# Nanobody mutations against an Amaryllidoideae mannose-specific lectin

The target was a mannose-specific lectin from Amaryllidoideae, possibly a single domain of it.

Target sequence: DNILYSGETLSPGEFLNNGRYVFIMQEDCNLVLYDVDKPIWATNTGGLDRRCHLSMQSDGNLVVYSPRNNPIWASNTGGENGNYVCVLQKDRNVVIYGTARWATGTNIH

Starting nanobody, numbered sequentially along the chain: QVQLVETGGGLVQPGGSLRLSCTASGFTLEDYENTWYRQAPGKQRELVAVITSREGRANYTDSVRGRFTISRDNTKNMVYLQMNSLKPEDTAVYYCNVLGDSSWGQGTQVTVSS

This is the structural model for those sequences.
């Protein structure tokens, strides 16, 4: 699964994947993008706490929280409340998208 | 010396089962997040499953969730992958590793064919 929707989290050891690429919330609180075994990008927050979780928030901010819900790292992209997705793409990029272009308008409550 | 050795691969018919084993020497698997990866012919190596350190919570890619089970026996310093309901697309060389480690073993071949 390569998408984290707003309101969702990655718990310790959970990940997004797309082919050889893995974006994983590690138990050491480092958030790492791997190309197989090679770390391509990381928050470099390993060892600051243990068993953090990654939250894709409804304000558009992507945040690593400690177990006590203290922010450890953030994308600093918070703004208007809305629907956001964090996508691990086939081109290896991880991107937050928020703007709807079209909808059927058929949502339920 | 630090080493991971995969065993248990083989030829199996669709719908069949296999159990892969990973034996670690030179370090304690329980202290690390352990992984299974696979590489199908002509494809790139991809993650299959992760098991967390100590507590042992398992996480899977969607393609195997519900069919494969990763587990760890801390007393034997071994990690397993139980593969059920095997499909031809599961045909690959399977590798165990510690998350983020660049040292790969030989792997074990799994072939699913009628």
């Amino acid at each position: 699964d390569n998408i984290l929707y707003s309101g969702e989290t990655l718990s310790p050891g959970e990940f997004l994947n797309n082919g050889r690429y893995v974006f994983i919330m590690q138990e050491d609180c480092n958030l790492v993008l791997y190309d197989v075994d090679k770390p391509i990008w990381a928050t470099n927050t390993g060892g600051l706490d243990r068993r953090c979780h990654l939250s894709m928030q409804s304000d558009g901010n992507l945040v690593v929280y400690s177990p006590r819900n203290n922010p450890i790292w953030a994308s600093n992209t918070g703004g208007e409340n809305g629907n956001y997705v964090c996508v691990l793409q086939k081109d290896r990029n991880v991107v937050i998208y928020g703007t709807a272009r079209w909808a059927t308008g058929t949502n339920i409550h | 010396q630090v080493q991971l050795v995969e065993t248990g691969g083989g030829l199996v018919q669709p719908g069949g089962s296999l159990r892969l084993s990973c034996t670690a020497s030179g370090f304690t698997l329980e202290d690390y997040e352990n992984t299974w990866y696979r590489q199908a012919p002509g494809k790139q190596r991809e993650l299959v499953a992760v098991i967390t350190s100590r507590e042992g919570r398992a996480n899977y890619t969607d393609s195997v969730r519900g069919r494969f089970t990763i587990s760890r026996d801390n007393t034997k310093n071994m990690v397993y992958l139980q593969m059920n309901s095997l499909k031809p697309e599961d045909t690959a060389v399977y590798y165990c590793n510690v998350l983020g480690d660049s040292s790969w073993g030989q792997g074990t071949q799994v072939t699913v064919s009628s």

All structures and binding changes described here were computed, and none was measured in the lab.

## N59P+L99K

In the binder's CDR2, N59 hydrogen-bonded to the backbone of target G13 and lay against G13, E14 and F15. In CDR3, L99 rested on target I24, Q26 and Y34. Replacing both left the predicted hold on the target far looser than in the parent sequence, with no reliable pose. Proline cannot supply the amide's hydrogen bond, and lysine brings charge to a largely nonpolar patch, so either could have been responsible.

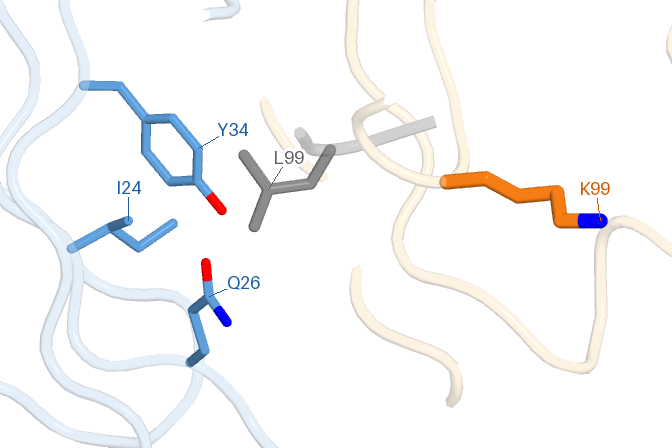
L99K overlaid on the parent pose near target I24, Q26 and Y34, with the old side chain gray, the new one orange and target residues blue. Only one of the repeated predictions is pictured each time, with dashes for its possible hydrogen bonds; some don't hold up in repeat predictions, and the text doesn't count them.

## S53R

Binder S53, in CDR2, made hydrogen bonds to target E27 through both backbone and side chain. The predicted effect of arginine was unfavorable for binding, and the starting sequence stayed. R53 lost both bonds and sat near target R50, suggesting charge repulsion. A new bond from binder T52 to target E27 apparently did not compensate.

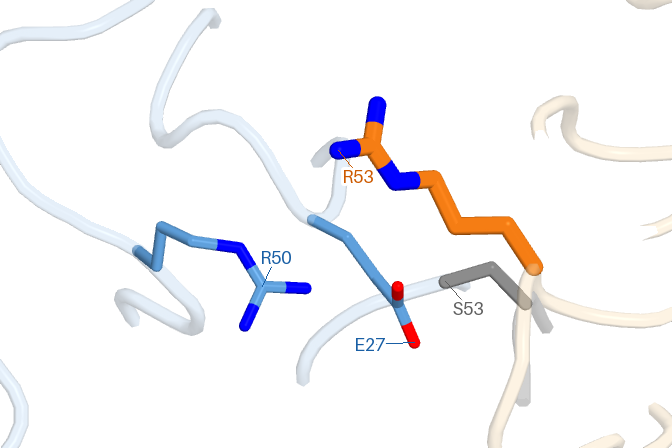
S53R beside target E27 and R50.

## E33D+D101S

Binder E33, in CDR1, bonded to the backbone of target E27 but also pressed against that like-charged residue. D101, in CDR3, only grazed target D37. The change helped predicted binding, and this variant became the parent sequence.

D33 kept the backbone bond without the close approach of charges, while S101 remained peripheral. Binder V50 gained contact with target I24, and binder S53 switched its hydrogen bonding from target E27 to R50. Both mutations plausibly eased repulsion from acidic target residues, though their contributions could not be separated.

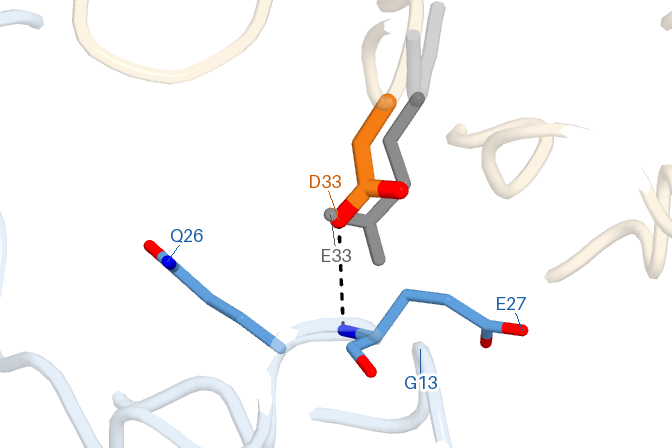
E33D with target G13, Q26 and E27.

## R54Y+E55Y+N59H

In the binder's CDR2, R54 brushed target R50, E55 formed a salt bridge with target R51, and N59 bonded to the target's G13 backbone. The model indicated a much weaker interface after these mutations. Y54 remained marginal, and Y55 touched R51 without the charge pairing. H59 bonded to the backbone of target P12 instead and lost contact with F15. Losing the salt bridge and the asparagine's fit probably outweighed anything the rings added.

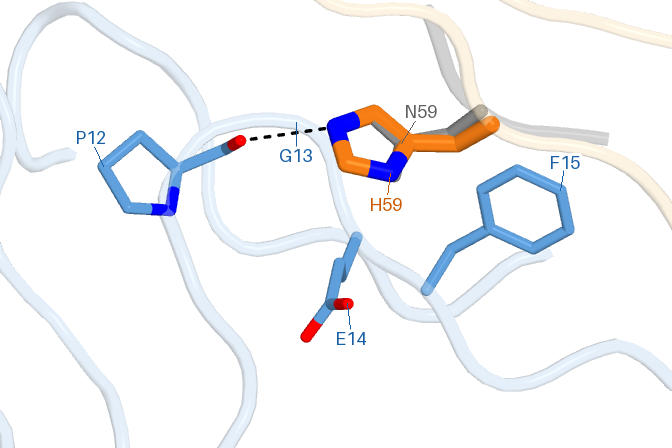
N59H with target P12, G13, E14 and F15.

## D33N+T52S+G100T

Binder D33 bonded to the backbone of target E27, T52 in CDR2 leaned on E27, and G100 in CDR3 skimmed target Y34 and D37. The expectation for this variant was far weaker binding. No dependable pose emerged to explain why. The first two substitutions were conservative, whereas replacing glycine with a branched residue may have restricted the CDR3 backbone.

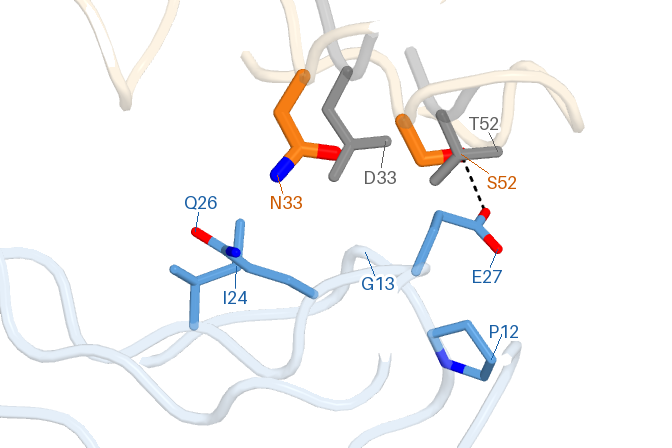
T52S and D33N near target P12, G13, I24, Q26 and E27.

## T52Y+S53F

Binder T52 contacted target E27, and S53 hydrogen-bonded to target R50. Two aromatic replacements left the modelled grip much looser, and the binder's placement was uncertain. Phenylalanine could not make the serine's side-chain bond, and adjacent rings may have crowded this part of CDR2.

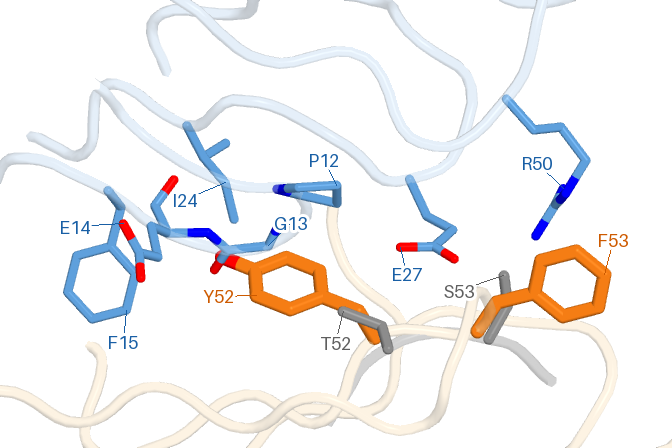
T52Y and S53F overlaid on the parent pose near target F15, I24, E27 and R50.

## N59Y+G100P

Binder N59 sat along target G13, E14 and F15, while G100 hardly reached target Y34 and D37. The computed effect was strongly unfavorable, with no trustworthy pose. Tyrosine may have been too large for the asparagine's site, and proline would have sharply limited the shapes available to CDR3.

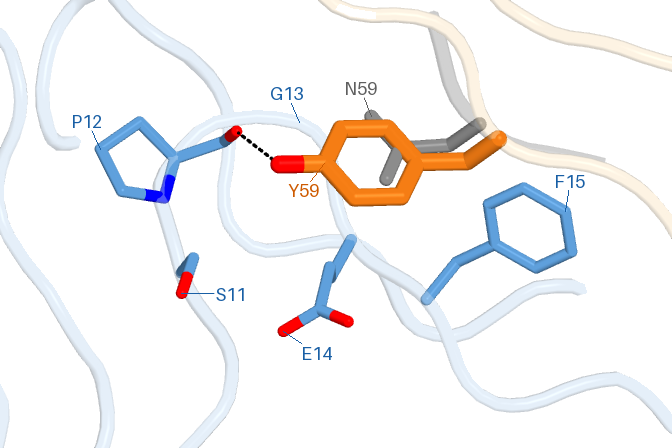
N59Y beside target residues S11 through F15.

## V50Y+R57S

In the binder's CDR2, V50 lay on target F15 and I24, and R57 was near the like-charged target R51. The change hurt predicted binding badly and yielded no settled pose. Removing a repulsive charge should have been useful in principle, so an oversized tyrosine at the hydrophobic contact was the likelier cause, although it was not tested alone.

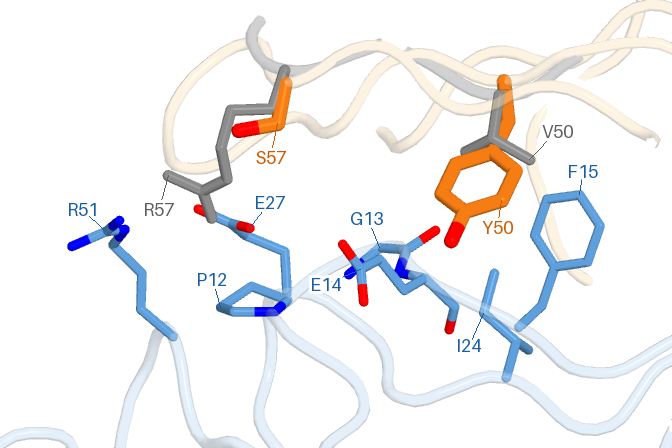
V50Y and R57S overlaid on the parent pose near target F15, I24 and R51.

## T52S+S101M

Binder T52 rested against target E27, and S101 lay at the fringe of target D37. The model reported a greatly weakened interface. Both new residues kept similar contacts, but their surroundings shifted. Binder E55 gained a salt bridge to target R50, while binder R45, V50 and S53 lost contacts with target V36, I24 and R50, respectively. These exchanges did not clearly explain so large a drop.

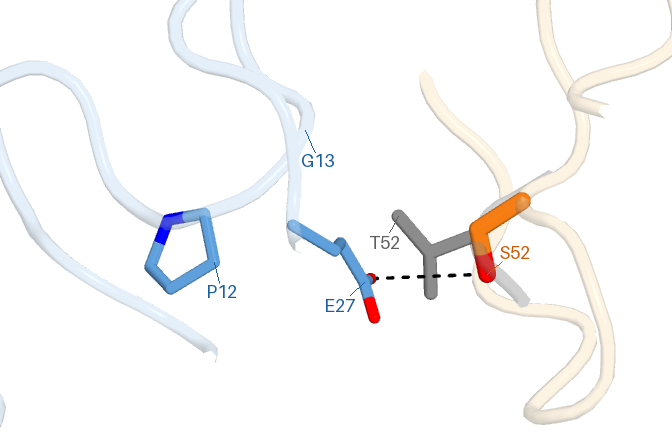
T52S with target P12, G13 and E27.

## S53R on the E33D+D101S background

In this parent sequence, binder S53 hydrogen-bonded to target R50. Arginine was expected to weaken binding, and the variant was dropped. R53 lay against target E27 without a salt bridge, and binder V50 lost its contact with target I24. In both backgrounds, arginine alone gave up the serine's hydrogen bonding without replacing it, a likely reason for the two losses.

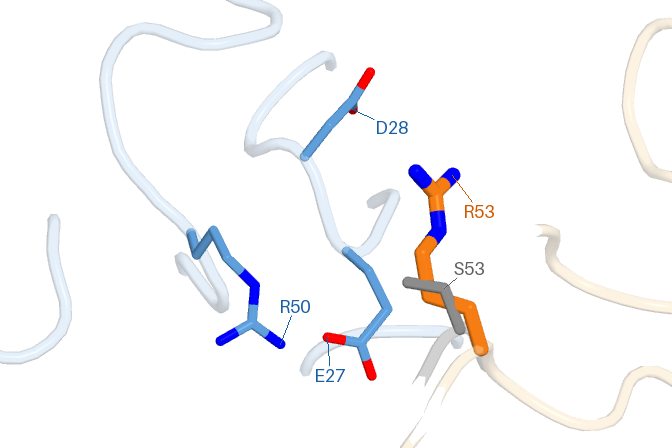
S53R with target E27, D28 and R50.

## N59L+L99F+S102N

Binder N59 bonded to the target's G13 backbone, L99 covered target I24, Q26 and Y34, and S102 in CDR3 grazed target D37. The predicted hold became far looser, and the model could not place the binder reliably. Leucine resembles asparagine in size but lacks its hydrogen-bonding amide, and phenylalanine may have overfilled the space at position 99.

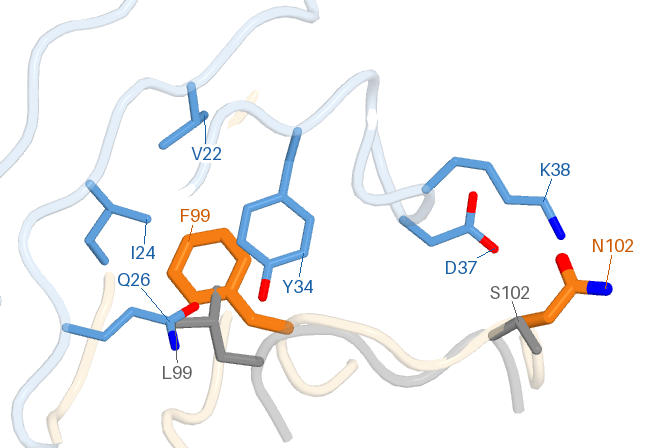
L99F and S102N near target I24, Q26, Y34 and D37.

## S53T+G100E

Binder S53 bonded to target R50, and G100 made only glancing contact with target Y34 and D37. The modelled effect on binding was highly unfavorable, leaving no credible pose. Threonine retained a hydroxyl, so suspicion fell more on glutamate, which removed the glycine's flexibility and added negative charge near D37.

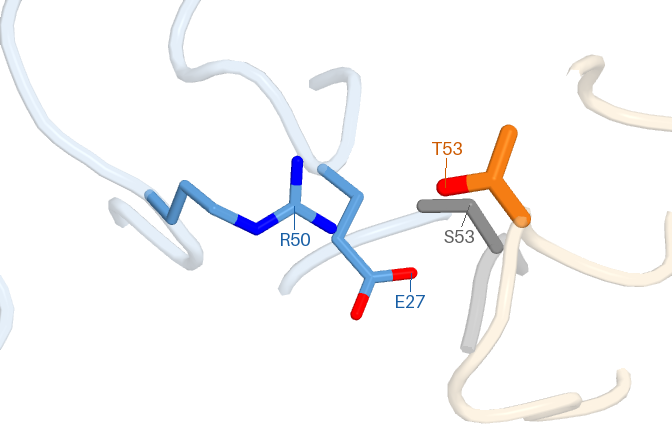
S53T beside target E27 and R50.

## D33H+L99Y+G100M

Binder D33 bonded to the target's E27 backbone, L99 sat on target I24, Q26 and Y34, and G100 lay at the edge of that patch. The change severely hurt predicted binding, and the pose was unresolved. All three replacements were larger, making crowding plausible without showing which mattered.

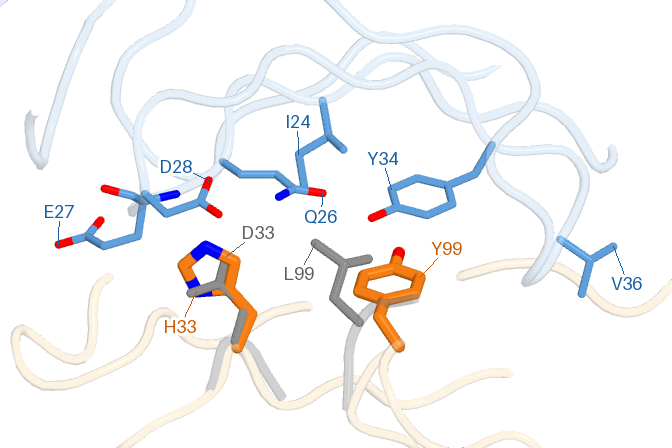
L99Y and D33H overlaid on the parent pose near target I24, Q26, E27 and Y34.

## N59Y+G100I

Binder N59 contacted target G13 through F15, while G100 scarcely met target Y34 and D37. According to the model, the pair weakened the interface greatly, with no convincing pose. Every variant altering either position had fared very poorly, consistent with a need for the small amide and the flexible glycine, though neither was ever mutated alone.

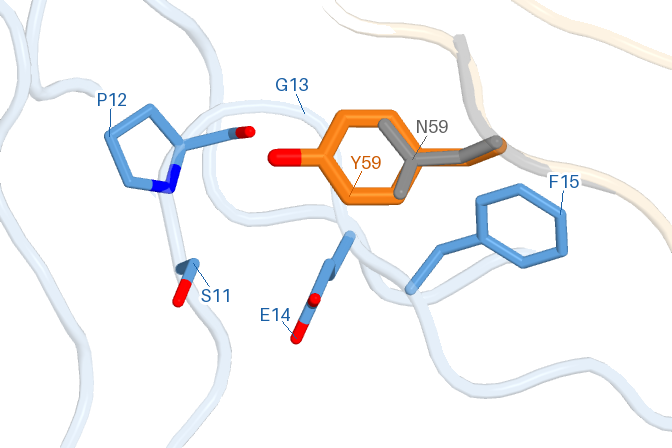
N59Y overlaid on the parent pose beside target S11 through F15.

## T52G+R57Y

Binder T52 touched target E27, and R57 sat close to the positive charge of target R51. The forecast was much weaker binding. G52 nearly lost contact with E27, Y57 settled against R51, and the pose shifted. Binder V50, S53 and E55 lost their packing or bonding to target I24, R50 and R51, respectively. Tyrosine may have displaced E55, with glycine letting the loop move.

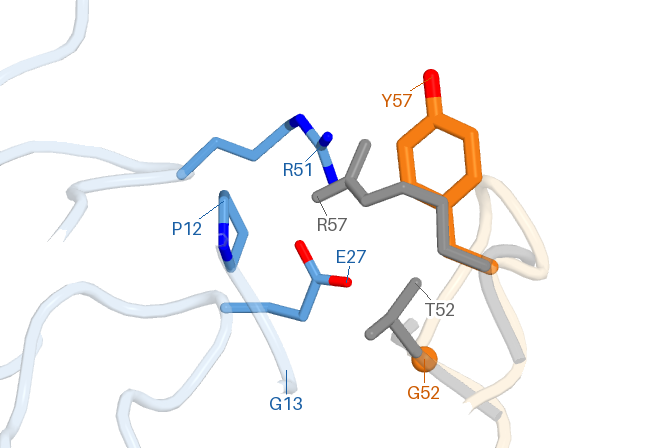
R57Y and T52G with target P12, G13, E27 and R51.

## L29F+S53R+R54W

Binder L29, in CDR1, had no consistent target contact. S53 bonded to target R50, which R54 only brushed. Together the mutations tightened the predicted hold, and this variant became the parent sequence.

W54 lay across target E27, D28 and R50 and made a backbone hydrogen bond to E27. Binder T52 and E55 also gained bonds to E27, although binder D33 moved near its charge and binder W104 lost a bond to target D37. F29 stayed off the interface, and R53 only skimmed target E27 and D28. Tryptophan was the likeliest contributor, offering a broad surface and removing a positive charge near R50, but it was not isolated. The earlier R54Y had made no such contacts.

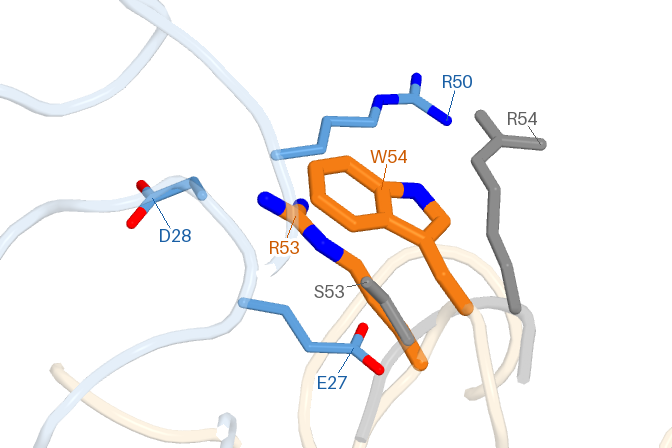
R54W and S53R with target E27, D28 and R50.

## V50I+T52G

Binder V50 rested on target F15, and T52 both touched and hydrogen-bonded to target E27. The predicted effect was roughly neutral, so the parent sequence was retained. I50 kept the F15 contact, while G52 largely let go of E27. Binder E55 lost its backbone bond to E27 but also escaped its charge, and binder L99 lost contact with target I24. Threonine thus appeared dispensable here, perhaps because W54 supported the loop.

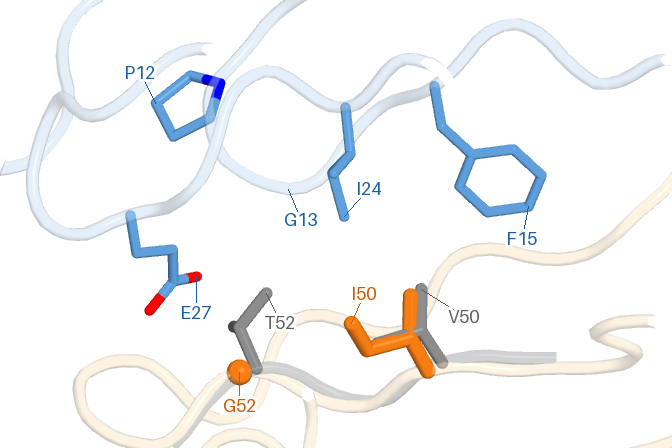
V50I and T52G near target F15, I24 and E27.

## Y32H

Binder Y32, in CDR1, made no lasting contact with the target. The change to histidine helped predicted binding and was carried forward. H32 made no steady contact either, but binder R53 gained a backbone hydrogen bond to target E27, and binder W104 regained its bond to target D37. The benefit was presumably indirect, perhaps through the way CDR1 supported neighboring loops.

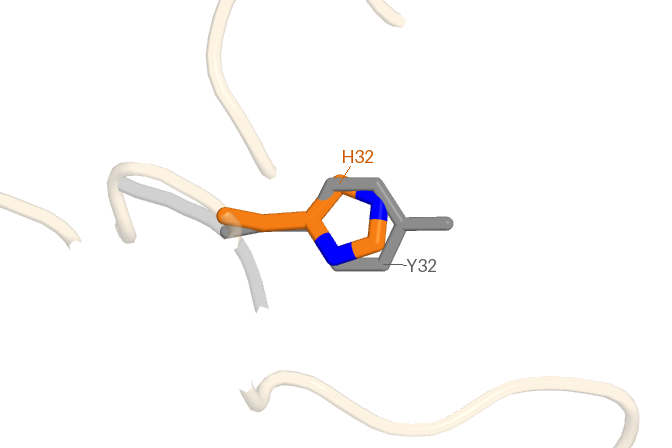
Y32H, with no target residue close enough to be drawn.

## L29F+Y32H+E33D+S53R+R54W+D101S

The best design carried these six mutations. Its modelled interface was confident, and its predicted binding was far better than at the start.

Final sequence: QVQLVETGGGLVQPGGSLRLSCTASGFTFEDHDNTWYRQAPGKQRELVAVITRWEGRANYTDSVRGRFTISRDNTKNMVYLQMNSLKPEDTAVYYCNVLGSSSWGQGTQVTVSS

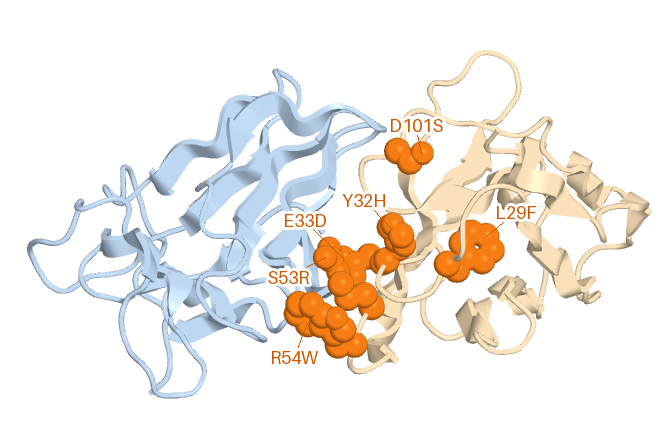
The final complex, with the target pale blue, the binder pale orange and side chains differing from the start as orange spheres.

The predictions favored a CDR2 fitted around target E27, D28, R50 and R51. Binder W54 supplied a broad aromatic surface, E55 paired with R51, and the backbone of positions 53 to 55 hydrogen-bonded to E27. Binder R53 ended in a salt bridge with D28, but arginine had been unfavorable when introduced alone. Nearby, the predictions favored the shorter acid at binder 33 together with serine at 101, and histidine at 32.

On the target's nonpolar surface, the model favored moderate aliphatic side chains: binder L47 on F15 and V22, valine or isoleucine at 50 on F15, and L99 on I24, Q26 and Y34. The small amide of binder N59 bonded to the target's G13 backbone. In the framework, binder Y37, R45 and W104 gathered around target V36, with W104 also bonding to target D37. These framework residues were never varied.

The predictions argued against replacing binder N59 or G100, putting an aromatic ring at 50, 52 or 99, adding charge at 99, or giving up the E55 salt bridge. Each warning came from variants with several mutations, so the evidence against any single substitution remained indirect.